# Side-chain replacements at a nanobody interface with a bacterial elongation factor-like protein

The site addressed here, on a bacterial translation elongation factor-like protein, mixes exposed hydrophobic side chains with acidic and basic groups and stretches of strand backbone. A binder has to cover the nonpolar surface without leaving the neighboring polar groups buried and unpaired. All structures and binding effects described here are computed, and none is measured.

Target sequence: MMETKIGVIDDFFAKINVVAIKLEGDISVGDTIHIKGHTTDITLAVDSMQVEHQSVQSAKKGDSIGIKINERARKDDIVYKVT

Starting nanobody (VHH): QVQLVESGGGLVQAGGSLRLSCAASGSTSNIKFIGWYRQAPGKQRELVAAITSIGFTTYGDFVKGRFTISRGNAKNTVYLQMNSLSVEDTAVYYCAANVLLSPRTAELYWGQGTQVTVSS

Predicted complex (target, then binder):
């Protein structure tokens, strides 16, 4: 099992359960991601994601994406893609 | 301090449409999201739709694709386009803003609300 850094948490919207991720690598719906930080250790499948206000099936380096999440993440937590 | 002013509510027949507007003023630079909540008599206030400062949108499950939230050219105005309205959508609709007060604390601020009444 390998993990590749693909982004950083830019914000967490606790009242609506959304994380914003600034991408440094590619991601697709169906990928598994691992969010790690001092207080964060979350693994989830990407079931859906948005760029701007549009649902997309994939996103690339430089995009900012939003994903629904049931656990708290924090700004500057690192996002890895699990392969 | 942020002030939120709703408009666009009123009486509409079932199956009809309304467009709500919310204008935010005051200290708006720290708004994380603006959205709409609604409250019917005897019920708790529930999320209808929200749009984040980065353009992310989310909707309450009951919306089922009927409503669309959008941001105006002046980023401090949001709209809720409400289509295919039913009597169960009758409620007071409140604009709300989630405002960052400190690095780790954000609070909801509320407008006065606008009545939406759907008649059969």
């Amino acid at each position: 099992m390998m993990e590749t850094k693909i982004g950083v948490i830019d914000d967490f919207f606790a009242k609506i359960n959304v994380v914003a991720i600034k991408l440094e690598g590619d991601i697709s719906v169906g990928d598994t991601i691992h969010i790690k930080g001092h207080t964060t250790d979350i693994t989830l499948a990407v079931d859906s994601m948005q760029v701007e206000h549009q649902s997309v099936q994939s996103a690339k380096k430089g995009d900012s994406i939003g994903i629904k999440i049931n656990e708290r993440a924090r700004k500057d937590d690192i996002v890895y893609k699990v392969t | 301090q942020v002030q939120l002013v709703e408009s666009g509510g009123g009486l509409v027949q079932a199956g009809g449409s309304l467009r709500l507007s919310c204008a935010a003023s005051g200290s708006t630079s720290n708004i994380k999201f603006i959205g709409w909540y609604r409250q019917a008599p005897g019920k708790q206030r529930e999320l209808v739709a929200a749009i984040t400062s980065i353009g992310f949108t989310t909707y309450g499950d009951f919306v089922k694709g009927r409503f669309t939230i959008s941001r105006g050219n002046a980023k401090n105005t949001v709209y809720l386009q409400m289509n295919s309205l039913s009597v169960e959508d009758t409620a007071v609709y409140y604009c709300a803003a989630n405002v960052l007060l400190s690095p780790r604390t954000a609070e909801l601020y509320w407008g006065q609300g606008t009545q939406v009444t759907v008649s059969s």

Residues are numbered sequentially along each chain, not by an antibody scheme. Each step makes replacements in the binder and is compared with the parent sequence, the best design up to that point.

## CDR1, CDR2 and the hydrophobic surface

Step 1 combines K32S and A50F. In CDR1, Lys32 forms a salt bridge with target Asp11, hydrogen-bonds to the Phe12 backbone and lies against Phe13; in CDR2, Ala50 touches target Ile16. The pair is strongly disfavored by the calculation and is dropped. No reliable complex is predicted, so the cause is uncertain: serine probably cannot reach Asp11, and phenylalanine may crowd Ile16.

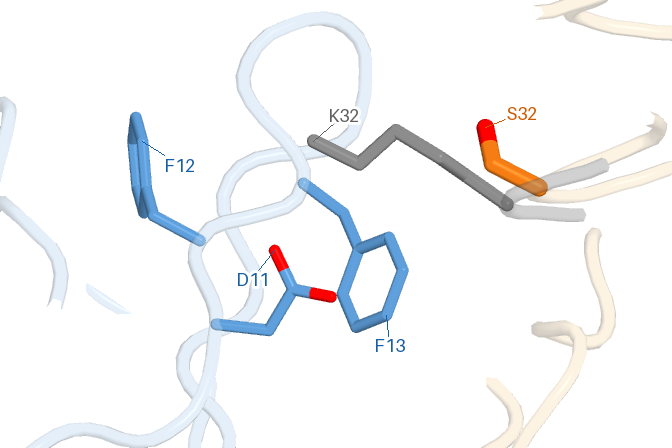
K32S beside target Asp11, Phe12 and Phe13, with the old side chain gray, the new one orange and target residues blue. Here and below, any dashes link polar atoms that lie close in one sampled model; only those that persist from model to model count as bonds in the text.

Step 2 introduces G55D in CDR2 and N98L in CDR3. Gly55 shares a backbone-to-backbone hydrogen bond with target His53, while Asn98 only grazes target Lys15. The change is expected to enhance affinity, and both replacements enter the parent sequence. Asp55 keeps the backbone bond and meets target Glu52, Leu98 rests on target Ala14, and binder Phe56 reaches target Ile67. The added contact may explain the gain, though neither replacement can be credited alone.

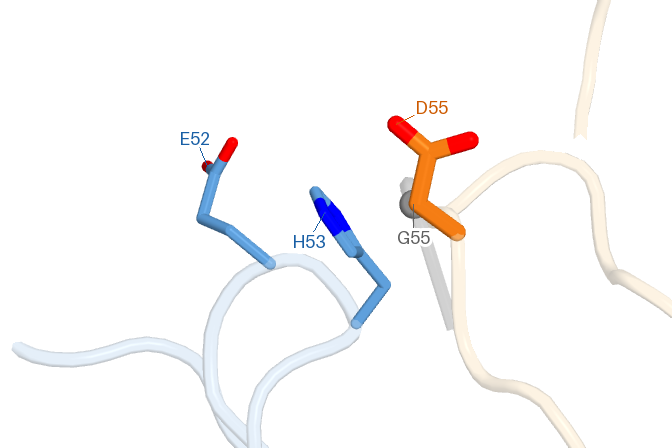
G55D with target Glu52 and His53.

Step 3 pairs A50F with L108E. Ala50 sits against target Ile16, and Leu108 of CDR3 lightly brushes target Lys15. The variant is far inferior by the score, and the parent sequence stands. The model cannot place this binder with confidence. Since both variants carrying Phe50 behave this way, the space beside Ile16 may be too small for a ring, although A50F is never tested alone.

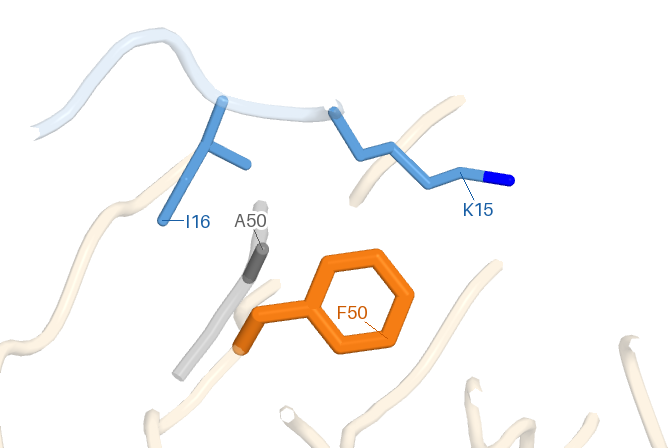
A50F with target Lys15 and Ile16.

Step 4 makes K32N and F56T. Lys32 engages target Asp11 and Phe13, while Phe56 of CDR2 covers target Val18, Gln50, Gly66 and Ile67. A large reduction in affinity is expected, and neither replacement is kept. No dependable binding geometry emerges, plausibly because a salt bridge and a broad aromatic contact are removed together.

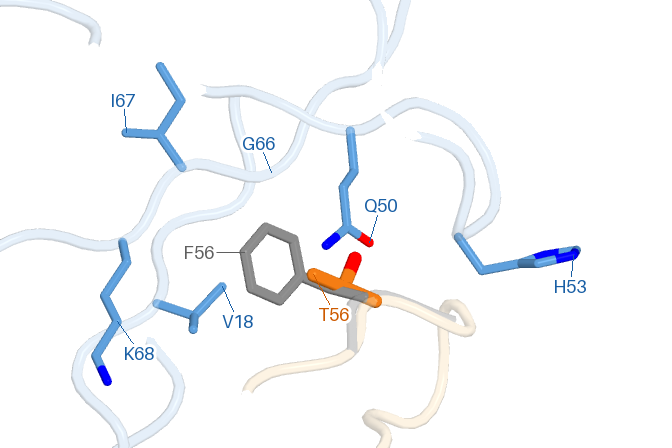
F56T, laid onto the earlier design's pose, with target Val18, Gln50, His53, Gly66, Ile67 and Lys68.

## The target strands and the CDR3 periphery

Step 5 tests I54L and A106T. Ile54 of CDR2 contacts target Phe13 and Ala20, whereas Ala106 of CDR3 has no consistent partner. The calculation favors the variant, which becomes the parent sequence. Leu54 retains only Phe13, and Thr106 makes no stable contact. Binder Phe56 gives up target Ile67 but gains Ala20, Glu52 and Ile65, suggesting that a differently branched neighbor may let the ring settle more fully onto the strands.

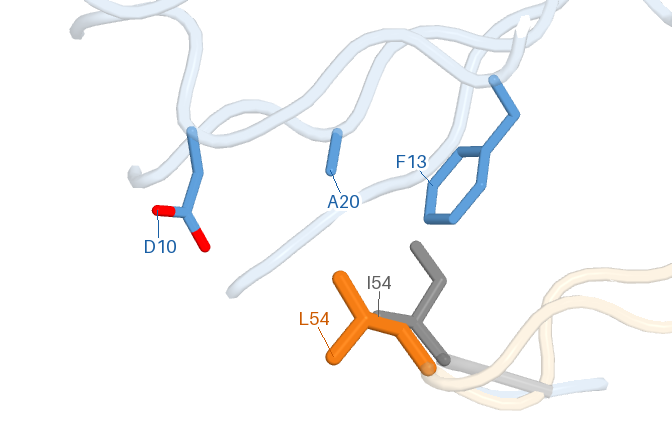
I54L with target Asp10, Phe13 and Ala20.

Step 6 applies F56Y and T57I. Phe56 spans target Val18, Ala20, Gln50, Glu52, Ile65 and Gly66, and the Thr57 backbone hydrogen-bonds to target Gln50. The result is inferior by the score and is set aside. Those contacts all persist, Tyr56 adds hydrogen bonds to the target backbone at Ser64 and Ile65, and Ile57 touches target His53. The contacts alone do not explain the loss; the new bonds may fail to repay the cost of stripping water from the hydroxyl.

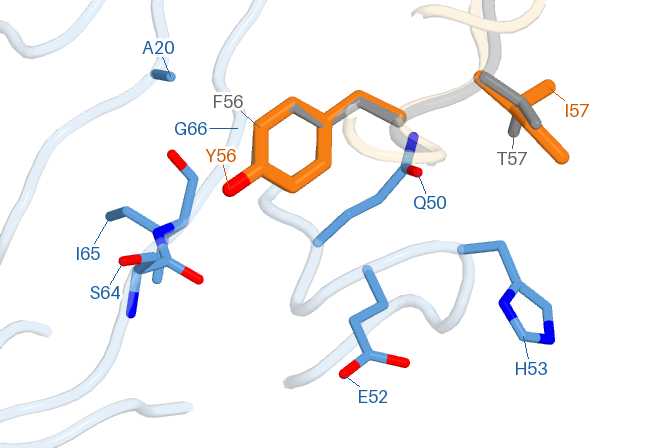
F56Y and T57I with target Ala20, Gln50, Glu52, His53, Ser64, Ile65 and Gly66.

Step 7 brings together S53N, L100R and the reversion L98N. Ser53 of CDR2 skims target Phe13; in CDR3, Leu98 rests on target Ala14 and Leu100 has no regular partner. This set is superior by the score and is carried forward. Asn53, Asn98 and Arg100 only graze target Phe13, Lys15 and Asp11, respectively. Elsewhere, hydrogen bonds appear from binder Asp55 to target His53 and from binder Thr58 to target Lys68, while binder Arg104 approaches the like-charged target Arg74. The benefit may come from those bonds or from exchanging exposed leucines for polar residues.

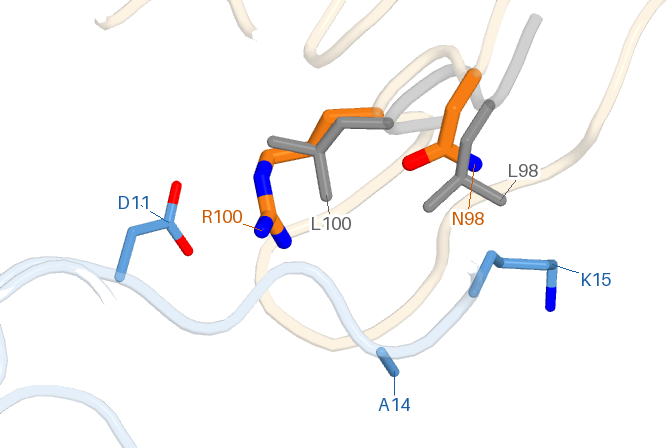
L98N and L100R with target Asp11, Ala14 and Lys15.

## Around target Lys15, Ile16 and Val18

Step 8 comprises F33A, T58L and L108G. Phe33 of CDR1 lies against target Lys15 and Ile16; Thr58 of CDR2 touches target Ile16 and Val18 and bonds to Lys68; Leu108 now leans on target Lys15. The calculation strongly disfavors the combination, leaving the parent sequence unchanged. No trustworthy complex is obtained. Truncating the side chains at 33 and 108 probably uncovers this target loop, but the individual effects are not separated.

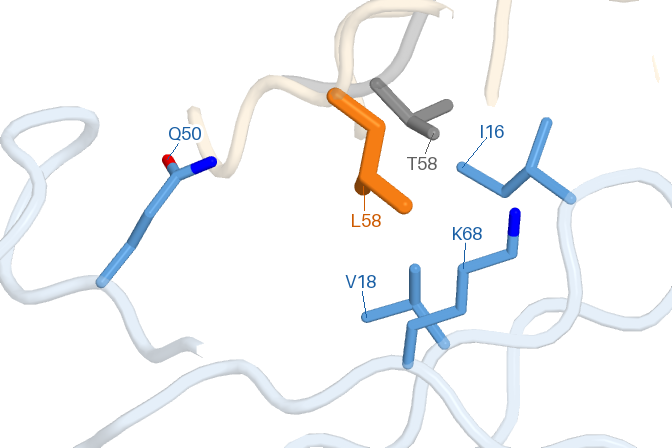
T58L with target Ile16, Val18, Gln50 and Lys68.

Step 9 enlarges two aromatic residues through F33Y and F56W. Phe33 contacts target Lys15 and Ile16, and Phe56 covers the target patch around Val18, Ala20 and Gly66, now including Ser64. The pair is expected to reduce affinity greatly and is discarded. Tyr33 leaves Lys15 for target Phe13 and Ala14, bonding to the Ala14 backbone. Trp56 bonds to the target Glu52 backbone but loses Val18 and Ser64. Binder Leu54 also parts from Phe13, and Asp55 loses its backbone bond to target His53, so the added bulk appears to displace CDR2.

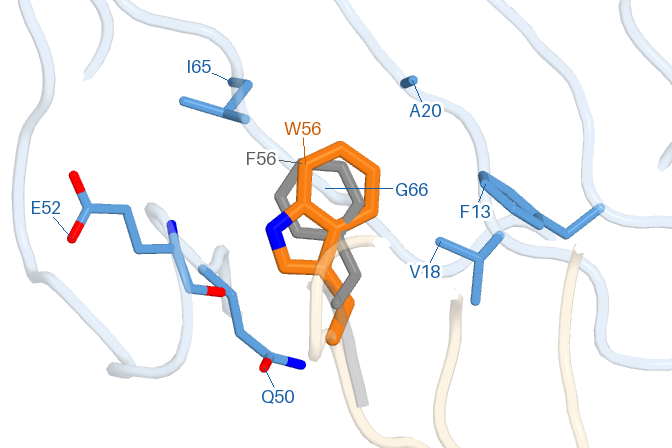
F56W with target Phe13, Val18, Ala20, Gln50, Glu52, Ile65 and Gly66.

Step 10 combines T58W and R104E. Thr58 contacts target Ile16, Val18 and Lys68, while Arg104 of CDR3 sits near target Arg74. The variant is disfavored by the calculation and is not retained. Glu104 forms salt bridges with target Arg72 and Arg74, but Trp58 keeps only Ile16, and binder Asp55 loses a hydrogen bond to target His53. The new ion pairs, probably exposed to water, may be worth less than the lost CDR2 contacts.

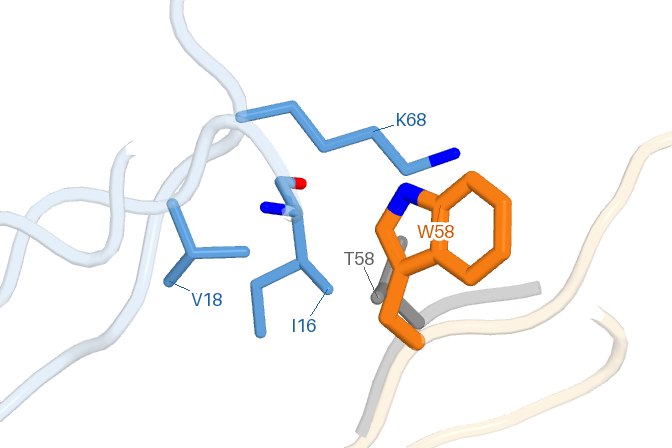
T58W with target Ile16, Val18 and Lys68.

Step 11 joins F56Y to T106D. Phe56 occupies its patch on the target strands, and Thr106 is in marginal contact with target Lys15. Reduced affinity is expected, so the parent sequence is kept. Asp106 gains a salt bridge to Lys15. Tyr56 again bonds to the target backbone at Ser64 and Ile65, but here loses Val18, Gln50 and Glu52. Together with step 6, this suggests that a hydroxyl suits the patch poorly even when it finds partners.

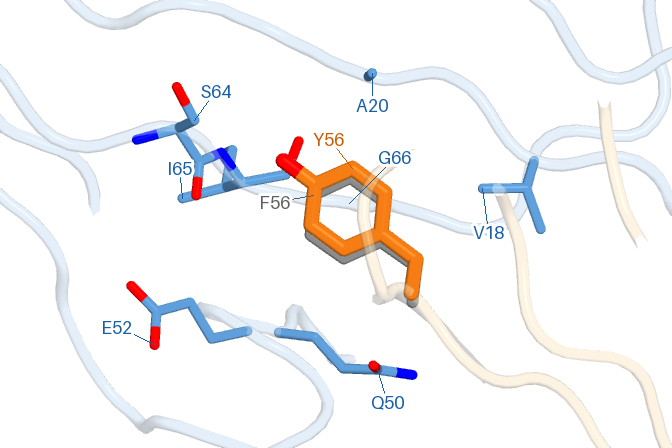
F56Y with target Val18, Ala20, Gln50, Glu52, Ser64, Ile65 and Gly66.

Step 12 makes K32F, F33W and F56L. Lys32 holds target Asp11, Phe12 and Phe13, Phe33 meets target Lys15 and Ile16, and Phe56 lies across the strands. By the score the design is inferior, and it goes no further. Phe32 touches Asp11 and Phe13 without the polar bonds of lysine, and Trp33 adds Phe13. Leu56 misses target Glu52, Ser64 and Ile65, and binder Thr58 releases target Lys68. Extra aromatic surface in CDR1 apparently does not offset these losses.

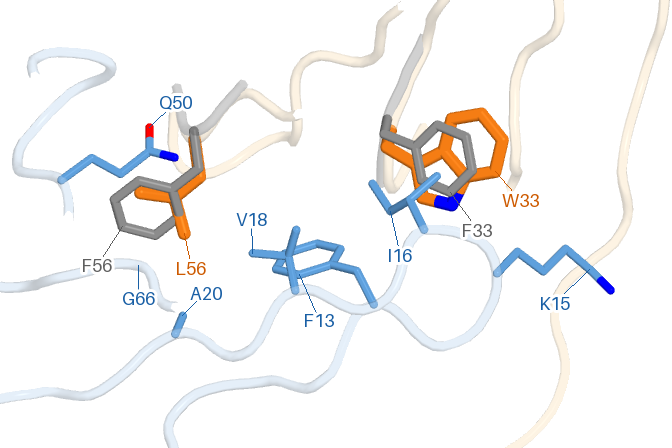
F56L and F33W with target Phe13, Lys15, Ile16, Val18, Ala20, Gln50 and Gly66.

Step 13 tests T58L and N98D. Thr58 touches target Ile16 and Val18 and bonds to Lys68, while Asn98 just reaches target Lys15. Predicted affinity is essentially unchanged, and the parent sequence remains. Leu58 lies against Ile16 and Lys68 without the hydrogen bond. Asp98 forms a salt bridge with Lys15, which binder Thr106 now also bonds to, but binder Lys32 and Asp55 lose hydrogen bonds to target Phe12 and His53, respectively. Gains and losses may cancel. Leucine is tolerated here, which points toward the truncations as the main problem in step 8.

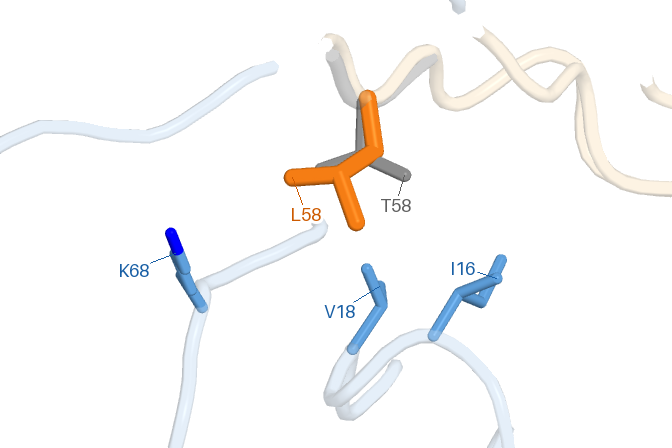
T58L with target Ile16, Val18 and Lys68.

## CDR2 and the target loop from Gln50 to His53

Step 14 introduces K32Y and F56V. Lys32 pairs with target Asp11 and contacts Phe12 and Phe13; Phe56 extends from the target strands to Gln50 and Glu52. The calculation disfavors the pair, and it is not adopted. Tyr32 substitutes a hydrogen bond for the salt bridge, and Val56 reaches only target Ala20 and Ile65. CDR2 picks up contacts with target Asp10 and His53 but loses its backbone bonds to Gln50 and His53, as though the loop shifts without the ring.

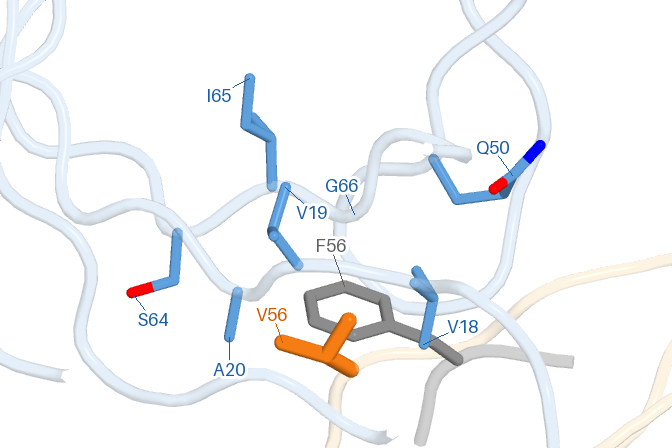
F56V with target Val18, Val19, Ala20, Gln50, Ser64, Ile65 and Gly66.

Step 15 pairs D55H with T106W. Asp55 lies near the like-charged target Glu52 and both touches and hydrogen-bonds to target His53; Thr106 brushes target Lys15. The variant is far inferior by the score and is rejected. His55 keeps only the backbone bond, Trp106 finds no lasting partner, and binder Phe56 loses Glu52. A looser hold on His53 may contribute, although these modest contact changes do not fully explain so large an effect.

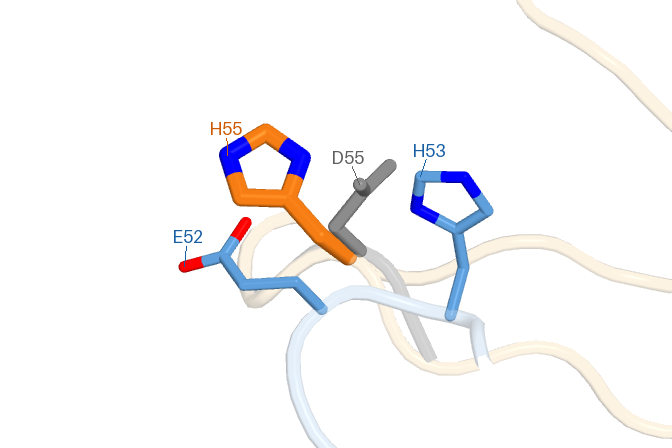
D55H with target Glu52 and His53.

Step 16 combines F56V, R100T and L108K. Phe56 covers the strand patch, Arg100 skims target Asp11, and Leu108 rests on target Lys15. The set is expected to reduce affinity sharply, and the parent sequence stays. Val56 again contacts only target Ala20 and Ile65, and neither Thr100 nor Lys108 holds a contact. Binder Lys32 and Thr58 lose their hydrogen bonds to target Phe12 and Lys68. Reduced nonpolar cover is a likely cause, perhaps compounded by repulsion between Lys108 and Lys15.

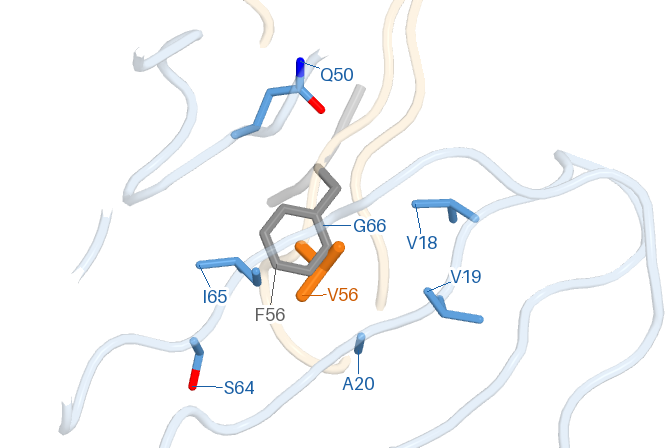
F56V among target Val18, Val19, Ala20, Gln50, Ser64, Ile65 and Gly66.

## The interface as a whole

The best design is that of step 7. It differs from the start by S53N, I54L, G55D, L100R and A106T, is far superior by the score, and has a confidently predicted interface.

Final sequence: QVQLVESGGGLVQAGGSLRLSCAASGSTSNIKFIGWYRQAPGKQRELVAAITNLDFTTYGDFVKGRFTISRGNAKNTVYLQMNSLSVEDTAVYYCAANVRLSPRTTELYWGQGTQVTVSS

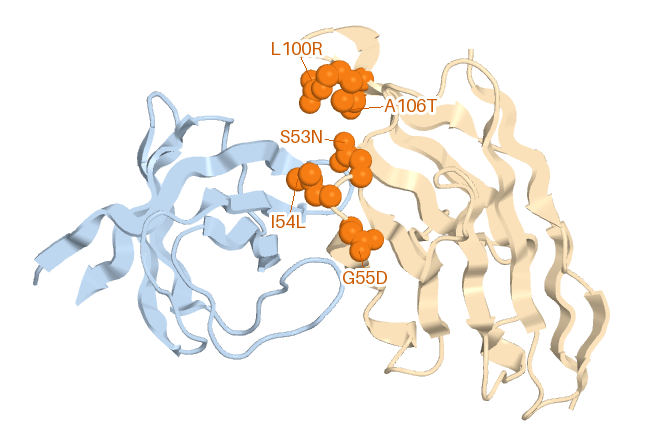
The final complex, with the target pale blue, the binder pale orange and side chains that differ from the start as orange spheres.

The predictions favor an interface carried by CDR2 and supported by CDR1, although each preference is inferred from combined replacements. Binder position 56 is best served by phenylalanine, whose flat, nonpolar ring covers the target around Val18, Ala20, Ile65 and Gly66; every variant with a smaller, larger or more polar residue there is disfavored. Beside it, the favored design has Leu54 on target Phe13, Asp55 bonded to target His53, and the backbone of residue 57 bonded to target Gln50.

The calculation also prefers lysine at binder position 32 to pair with target Asp11, and Phe33, a small Ala50 and Leu108 around target Lys15 and Ile16. Position 58 appears to accept a medium-sized side chain, threonine or leucine. The predictions argue against bulky rings at 50 or 58, against trimming the hydrophobic cover, and against giving up close CDR2 packing or backbone hydrogen bonds in exchange for peripheral salt bridges.